Mutating a nanobody against a nucleotidyltransferase domain

The target was a polymerase beta nucleotidyltransferase domain-containing protein from Halobacteroidaceae.

Target sequence: MNLNIYNEKIKDICEKEGIELMGVFGSVARGEEKDNSDIDIIIKYKKSDKSLFDLIRLENELTKLFGRKVDLLTDNSISPYIIDNVEKDLKLLYS

Starting nanobody, numbered sequentially rather than by an antibody scheme: DVQLVESGGGLVQPGGSLRLSCAASESTVSEHIMAWYRQGPGEQRELVAVIFTSGITFYADSVKGRFTISRDNAKNMVYLLMSNLRPEDTAVYYCNRINGGPWGQGTQVTVSS

Co-folded model of the target and the binder:
């Protein structure tokens, strides 16, 4: 799946939502996704004033944009158990 | 205003190693995603390495396996260990927080026989 076709829309969303970095990891980042694979996204907000509702809204907006379910994670809340998996696959979409 | 002071550059032969340092003023390294960038002659500044607040790292394909970014939050420092250097690594290297500014002066790395 080539997420680069969304670069301008991703930029617009990140600027609107105050996101300083967005990346993709997992099977989509590796090019190993199946037709119904989720898209794993990590972000960092510029400011720490975002609520859970802000995250859910963003996750839904990205799901609509990509046409697939997005699983959204933040840098500040990543489980230590998945750090290596994220690091292994990570590609940047906005930075 | 955050000030960034890069150091540790120099002239090395291909295959050599250098360790770059970045001292950040005012802001803590622990609170921001930090990155190294480089700008070669006549080129645009490009992202080289990123270190997240969680400790996750990212590298450009051209340096993956050869460069290591790290940080020392207590000293407010970021480092770039460069190994197996190639002539195409010749550039001025800058550190910054991701999507940040202003830029420091950078540190020159020249890889030449």
């Amino acid at each position: 799946m080539n997420l680069n076709i969304y670069n301008e829309k991703i930029k617009d969303i990140c600027e609107k939502e105050g996101i300083e970095l967005m990346g993709v990891f997992g099977s989509v980042a590796r090019g190993e996704e199946k037709d119904n694979s989720d898209i794993d996204i990590i972000i960092k907000y510029k400011k720490s004033d975002k609520s859970l509702f802000d995250l859910i809204r963003l996750e839904n907006e990205l799901t609509k944009l990509f046409g697939r379910k997005v699983d959204l994670l933040t840098d500040n809340s990543i489980s230590p158990y998945i750090i290596d998996n994220v690091e292994k696959d990570l590609k940047l979409l906005y930075s | 205003d955050v000030q960034l002071v890069e150091s540790g550059g120099g002239l090395v032969q291909p295959g050599g190693s250098l360790r770059l340092s970045c001292a950040a003023s005012e802001s803590t390294v622990s609170e921001h995603i930090m990155a190294w960038y480089r700008q070669g002659p006549g080129e645009q500044r490009e992202l080289v390495a990123v270190i997240f607040t969680s400790g996750i790292t990212f590298y450009a394909d051209s340096v993956k396996g050869r460069f290591t970014i790290s940080r020392d939050n207590a000293k407010n420092m970021v480092y770039l260990l460069m190994s197996n250097l190639r002539p195409e690594d010749t550039a001025v290297y800058y550190c910054n927080r991701i999507n940040g500014g202003p830029w420091g002066q950078g540190t020159q790395v020249t890889v030449s026989s």

All structures and binding outcomes described here were computed predictions, not measurements.

The first step, N99K in the nanobody's CDR3 loop, was predicted to be neutral. Asparagine had hydrogen-bonded to the backbone of target E20 and S95. Lysine kept the S95 bond and lay against E20 and Y94, apparently an even trade. The starting design remained the current lead.

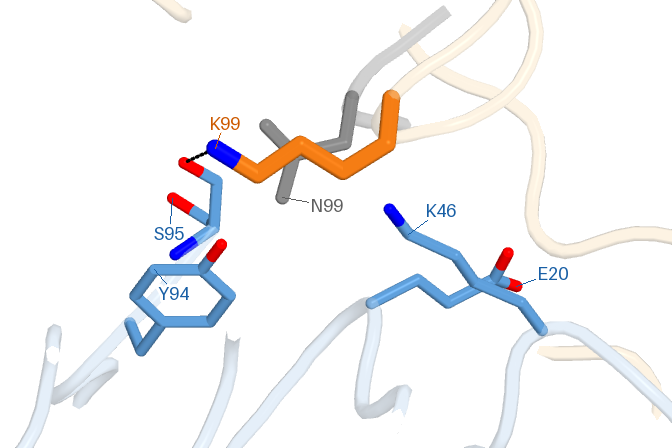
N99K near target E20, K46, Y94 and S95, with the old side chain gray, the new one orange and target residues blue. In every panel, a dashed line is a polar contact in that particular model; the discussion ignores those that don't recur across predictions.

S54N in CDR2, with I98V and N99D in CDR3, was predicted to be strongly deleterious. The variant could not be placed reliably on the target, so its contacts were unknown. Nanobody S54 had hydrogen-bonded to target D75, and an aspartate at 99 may have been repelled by target E20, but no single mutation could be blamed.

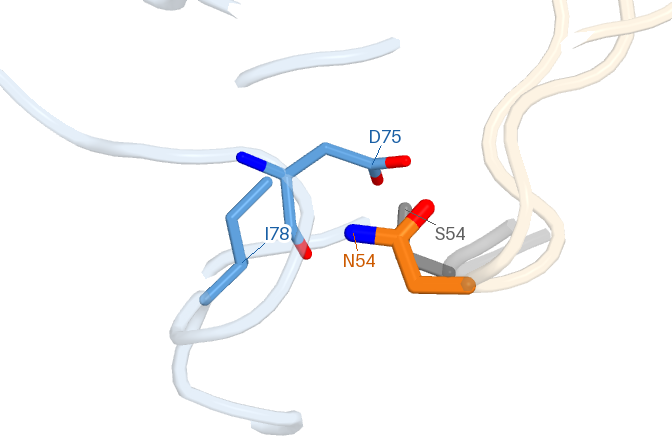
S54N overlaid on the earlier pose, near target D75 and I78.

I33V, in CDR1, outperformed the starting design in silico. Isoleucine had rested against L21 and K44 on the target's strands. Valine, one carbon smaller, touched E20 and K44 and gained a backbone hydrogen bond to E20, suggesting that less bulk let the loop settle closer. This variant became the current lead.

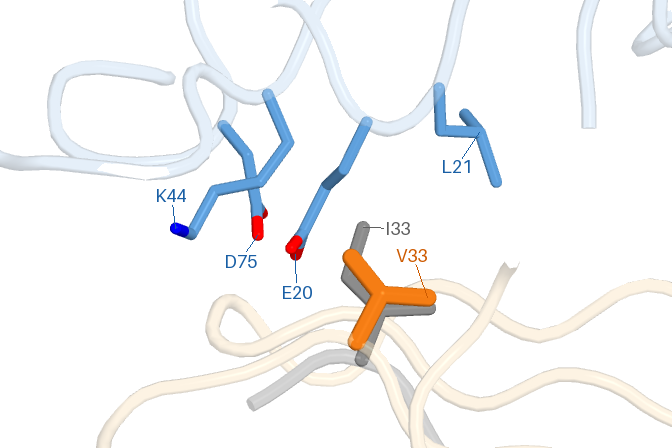
I33V among target E20, L21, K44 and D75.

The CDR2 pair T53Y and I56H underperformed badly in silico and gave no trustworthy complex. Nanobody T53 had hydrogen-bonded to target D75, while I56 had leaned on I83, V86 and E87 in a helical stretch of the target. Tyrosine may have been too bulky, or histidine too polar for that partly hydrophobic surface.

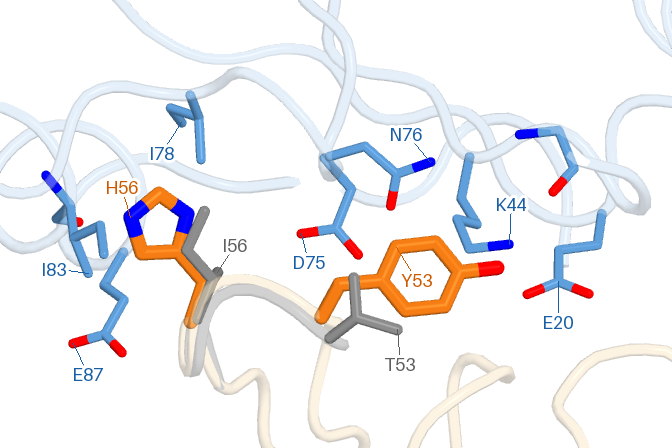
T53Y and I56H overlaid on the earlier pose, near target K44, D75, I83 and E87.

F58I, also in CDR2, was predicted to be highly deleterious. Isoleucine met target L90 and L92 just as phenylalanine had, and nanobody V33 even gained contact with target L21, so the contacts did not explain the loss. Perhaps a flat ring covered the two leucines better than a branched chain could.

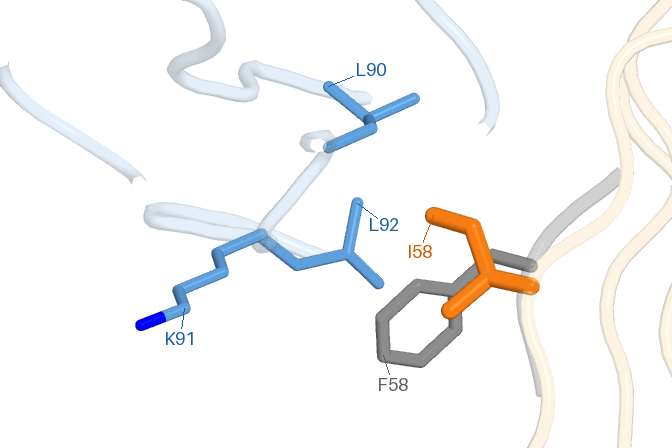
F58I beside target L90, K91 and L92.

Combining F52Y and G55L in CDR2 with I98G produced a variant that fell far behind in silico, with no dependable binding geometry. Nanobody F52 had sat against target L21, I42, D75 and L90, where an added hydroxyl might fit poorly. G55 had only grazed target E87, while glycine at 98 removed a side chain that had met E20, L21 and S95.

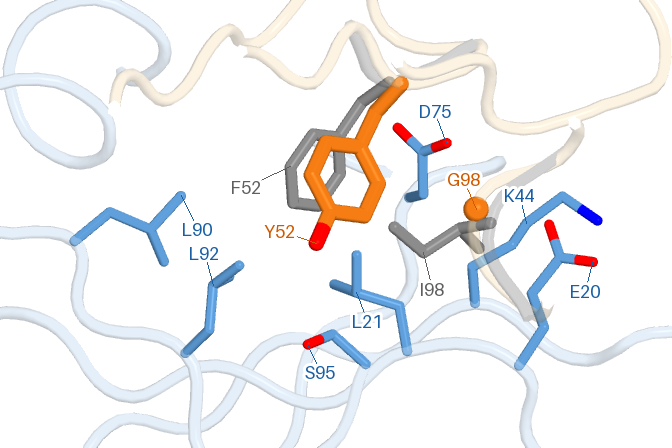
F52Y and I98G overlaid on the earlier pose, near target E20, L21, D75 and L90.

F52L, T57R and I98V together were predicted to be beneficial. In CDR2, arginine kept threonine's backbone hydrogen bond to target E87 and formed a salt bridge with its carboxylate. The smaller L52 retained only target L21 and D75, and V98 only E20, while nanobody V33 and T53 picked up target L21 and K44, respectively. The charge pairing was a plausible source of the gain, though it was never tested alone. All three mutations entered the current lead.

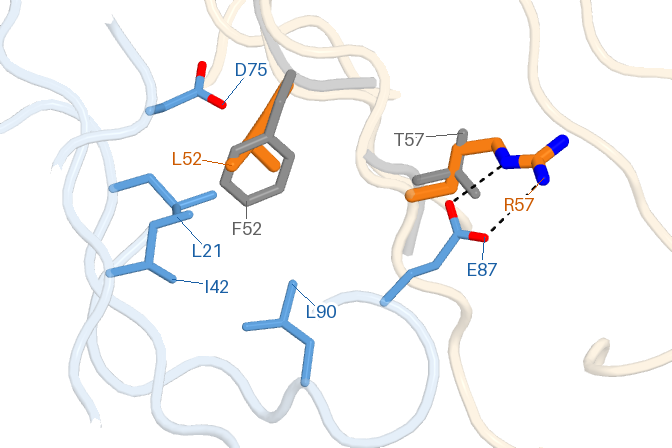
F52L and T57R with target L21, I42, D75, E87 and L90.

The next step joined E31W and H32I in CDR1 with N99I, and it underperformed by a wide margin in silico. Nanobody position 31 lost its backbone hydrogen bond to target K44, and positions 32 and 99 both lost hydrogen bonds to target E20. I99 did touch E20 and K46, but hydrophobic contact seemed a poor substitute along this charged edge.

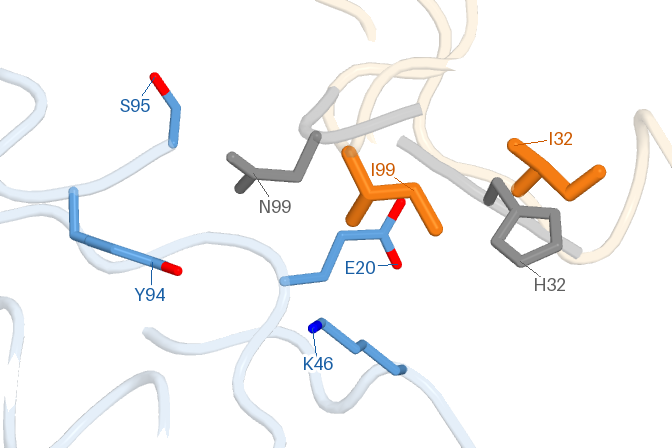
H32I and N99I near target E20, K46, Y94 and S95.

For V33L, S54G and N99D, the predicted effect was severely deleterious, and the nanobody's placement was uncertain. Leucine added bulk beside target E20, L21 and K44, glycine removed a hydroxyl next to target D75, and aspartate brought negative charge toward E20. Any of these could have contributed.

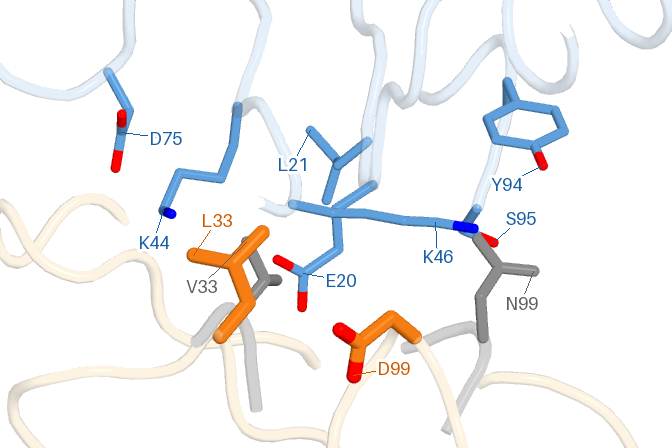
V33L and N99D near target E20, L21, K44 and Y94.

T53K, S54Y and I56H also underperformed heavily in silico, yielding no credible complex. They replaced both small nanobody residues that had hydrogen-bonded to target D75, plus the isoleucine against the target's helical surface. Lysine could in principle pair with D75, but it also brought positive charge near target K44.

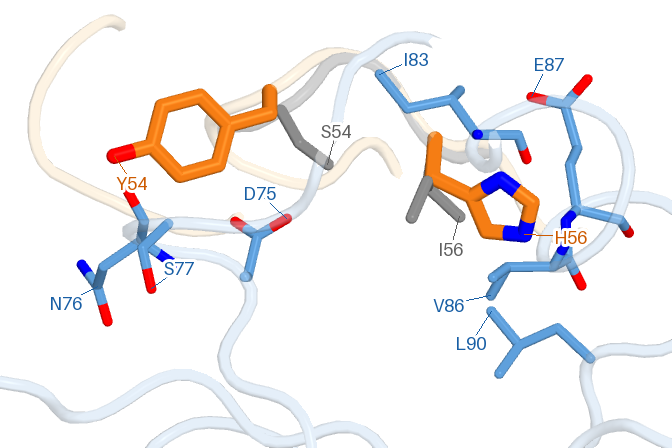
S54Y and I56H overlaid on the earlier pose, near target D75, I83, V86 and E87.

A large deleterious effect was predicted for G55T, R57E and N99H, which left the binding mode unresolved. The clearest suspect was the charge reversal at nanobody position 57, where a salt-bridge partner for target E87 became a like charge. The other two mutations prevented a firm assignment.

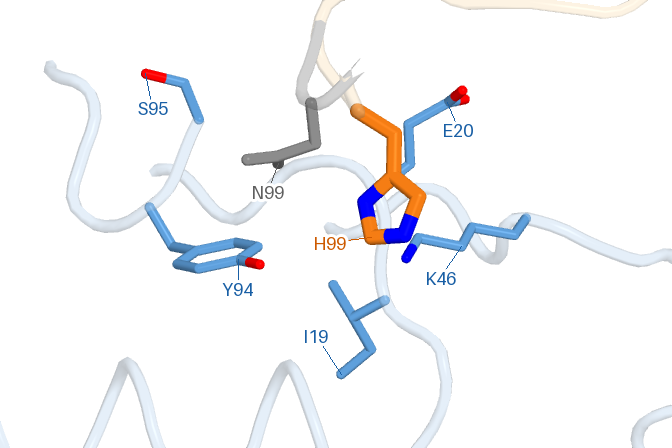
N99H overlaid on the earlier pose, near target E20, K46, Y94 and S95.

S54A with G55Y underperformed the current lead in silico. Alanine kept the backbone hydrogen bond to target D75 but could not make serine's side-chain bond. Tyrosine, like glycine before it, only brushed target E87. The missing hydroxyl probably mattered, and a new contact between nanobody I56 and target I78 did not make up the difference.

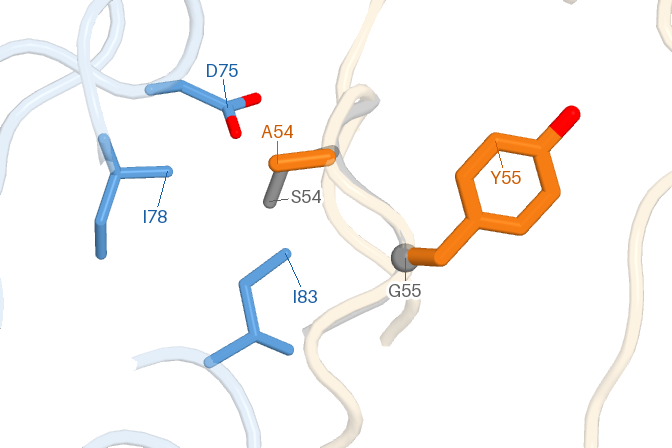
S54A and G55Y near target D75, I78 and I83.

G55S with I56K was predicted to be very deleterious, and no reliable complex emerged. Although lysine might have been attracted to target E87, nanobody position 56 also faced I83 and V86, where burying a charge would likely be costly.

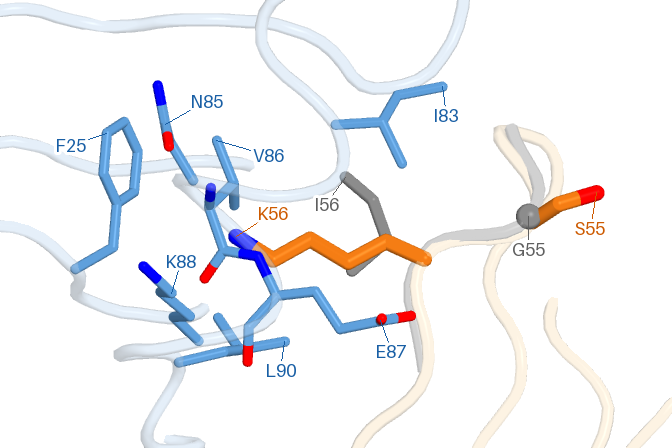
G55S and I56K overlaid on the earlier pose, near target I83, V86, E87 and L90.

Pairing L52P with I56K likewise fell far short in silico, without a convincing placement. Proline replaced the leucine that had touched target L21 and D75 and may have distorted CDR2. I56K was shared with the previous step, which strengthened the suspicion against it without isolating it.

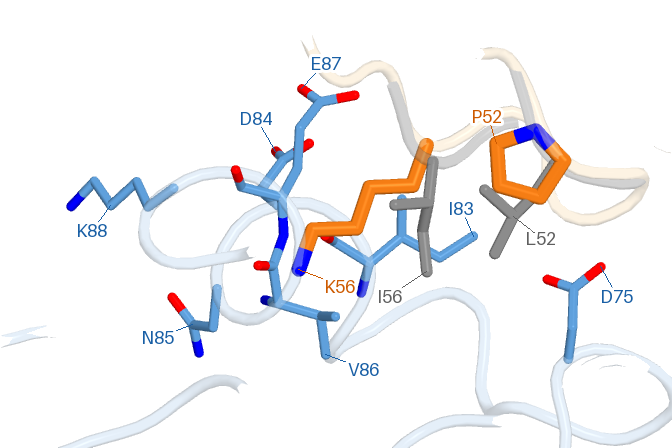
L52P and I56K overlaid on the earlier pose, near target D75, I83, V86 and E87.

S54Y, G55N and F58E were predicted to be sharply deleterious as a set, and their contacts could not be established. Glutamate put a charge where the nanobody's phenylalanine had covered target L90 and L92, while tyrosine may have crowded target D75.

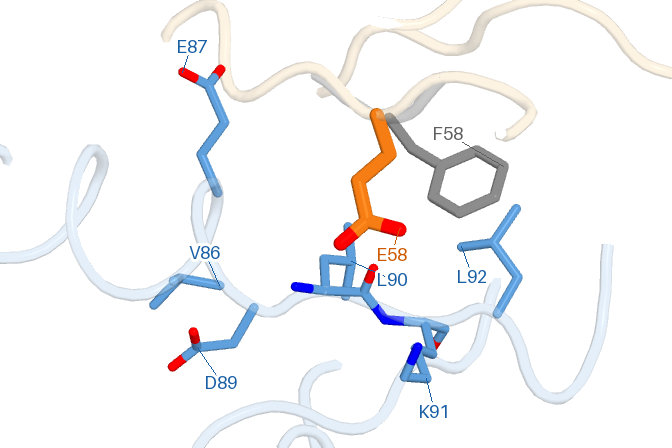
F58E overlaid on the earlier pose, near target E87, L90, K91 and L92.

F58L with the CDR3 mutation R97K greatly underperformed in silico. Leucine still reached target L90 and L92, and lysine lost only arginine's marginal contact with target E20, so the contacts explained little. The result echoed F58I and fit a preference for the aromatic ring, although R97K may have contributed.

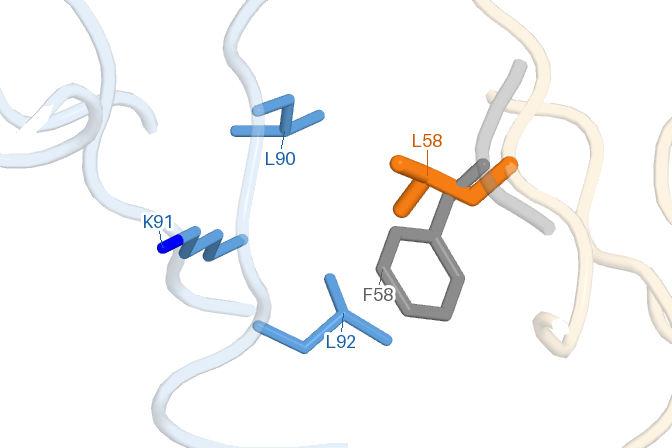
F58L beside target L90, K91 and L92.

V33L on its own was predicted to be strongly deleterious. Leucine still touched target E20, L21 and K44, but the backbone hydrogen bond to E20 vanished. So did the hydrogen bonds from nanobody E31 to target K44 and from H32 to E20, along with T53's contact with K44. One extra carbon apparently pushed CDR1 away, consistent with valine's advantage over isoleucine.

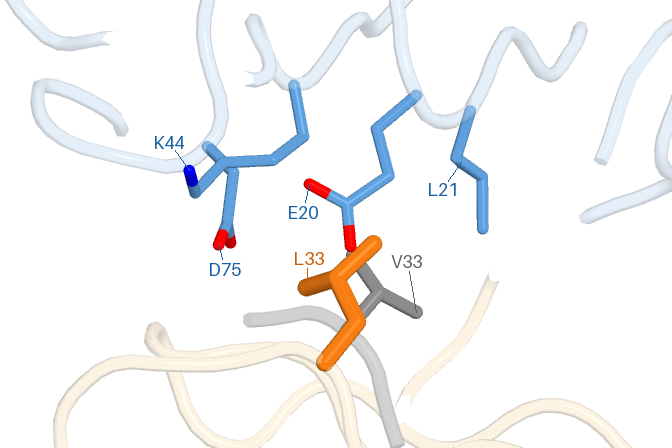
V33L among target E20, L21, K44 and D75.

E31Y with S54G trailed the current lead by a long way in silico. Tyrosine preserved the backbone hydrogen bond to target K44, whereas glycine lost both of serine's bonds to target D75. That loss seemed the likelier cause, and it was not offset when nanobody L52 and I56 gained contact with target I42 and I78, respectively.

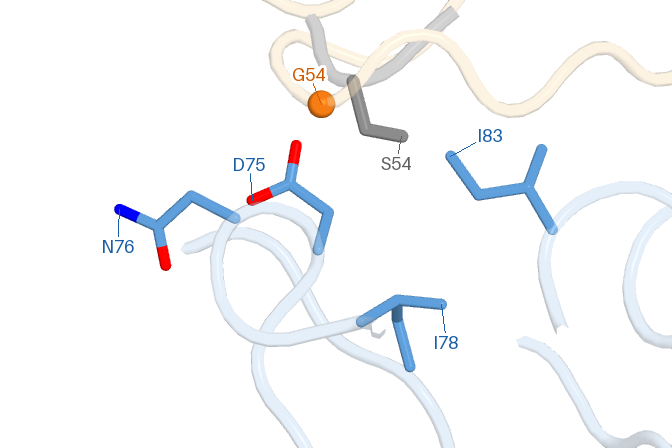
S54G near target D75, N76, I78 and I83.

T28I in CDR1 with T53P was predicted to be beneficial. Nanobody position 28 had no consistent target contact before or after. Proline stayed against target K44 but gave up threonine's hydrogen bonds to D75, while nanobody N99 went from simply touching target Y94 to hydrogen-bonding with it. These contacts did not readily explain the gain, though proline may have stiffened CDR2 in a suitable shape. Both mutations were kept.

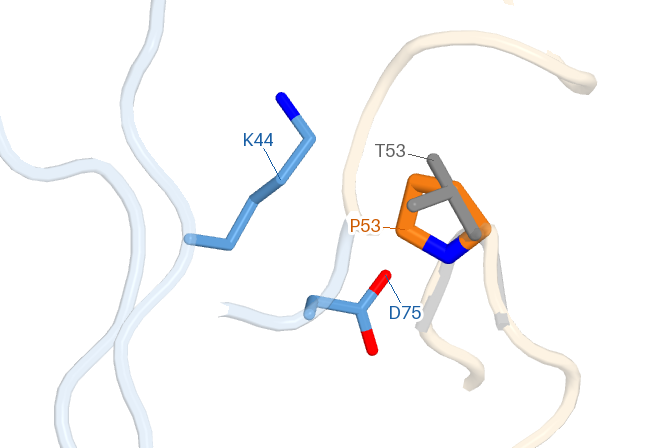
T53P beside target K44 and D75.

That variant was the best overall. It carried T28I, I33V, F52L, T53P, T57R and I98V, had a confidently modelled interface, and far outperformed the starting nanobody in silico.

Final sequence: DVQLVESGGGLVQPGGSLRLSCAASESIVSEHVMAWYRQGPGEQRELVAVILPSGIRFYADSVKGRFTISRDNAKNMVYLLMSNLRPEDTAVYYCNRVNGGPWGQGTQVTVSS

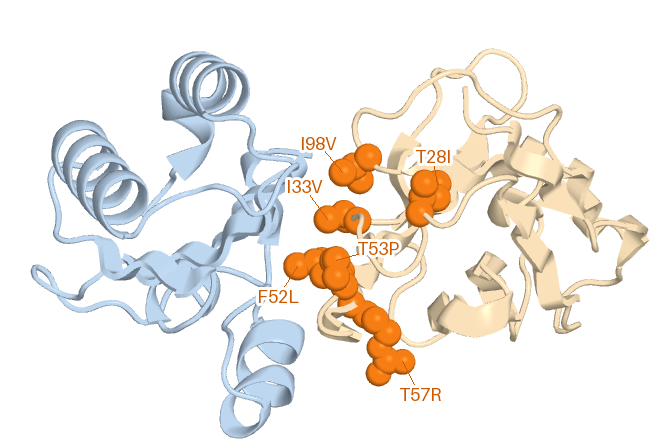
The final complex, with the target pale blue, the nanobody pale orange and side chains that differ from the start as orange spheres.

For this target, the predictions favor a close fit of CDR1 against E20, L21 and K44. That means a small valine at nanobody position 33, with H32 and the backbones of 31 and 33 supplying hydrogen bonds. In CDR2, they favor serine at 54 for target D75, hydrophobic isoleucine at 56 for I83 and V86, positively charged arginine at 57 for E87, and aromatic phenylalanine at 58 for L90 and L92. Leucine suited nanobody position 52 and proline suited 53, so hydrogen bonds from 53 to D75 appear dispensable. In CDR3, valine served at 98, and position 99 accepted asparagine or lysine.

The clearest things to avoid, each tested alone, are leucine at nanobody position 33 and isoleucine at 58. With less certainty, because these mutations came in combinations, the predictions also disfavor replacing S54 or G55, putting bulky residues at 53, making 56 polar or charged, and placing acidic side chains at 57, 58 or 99.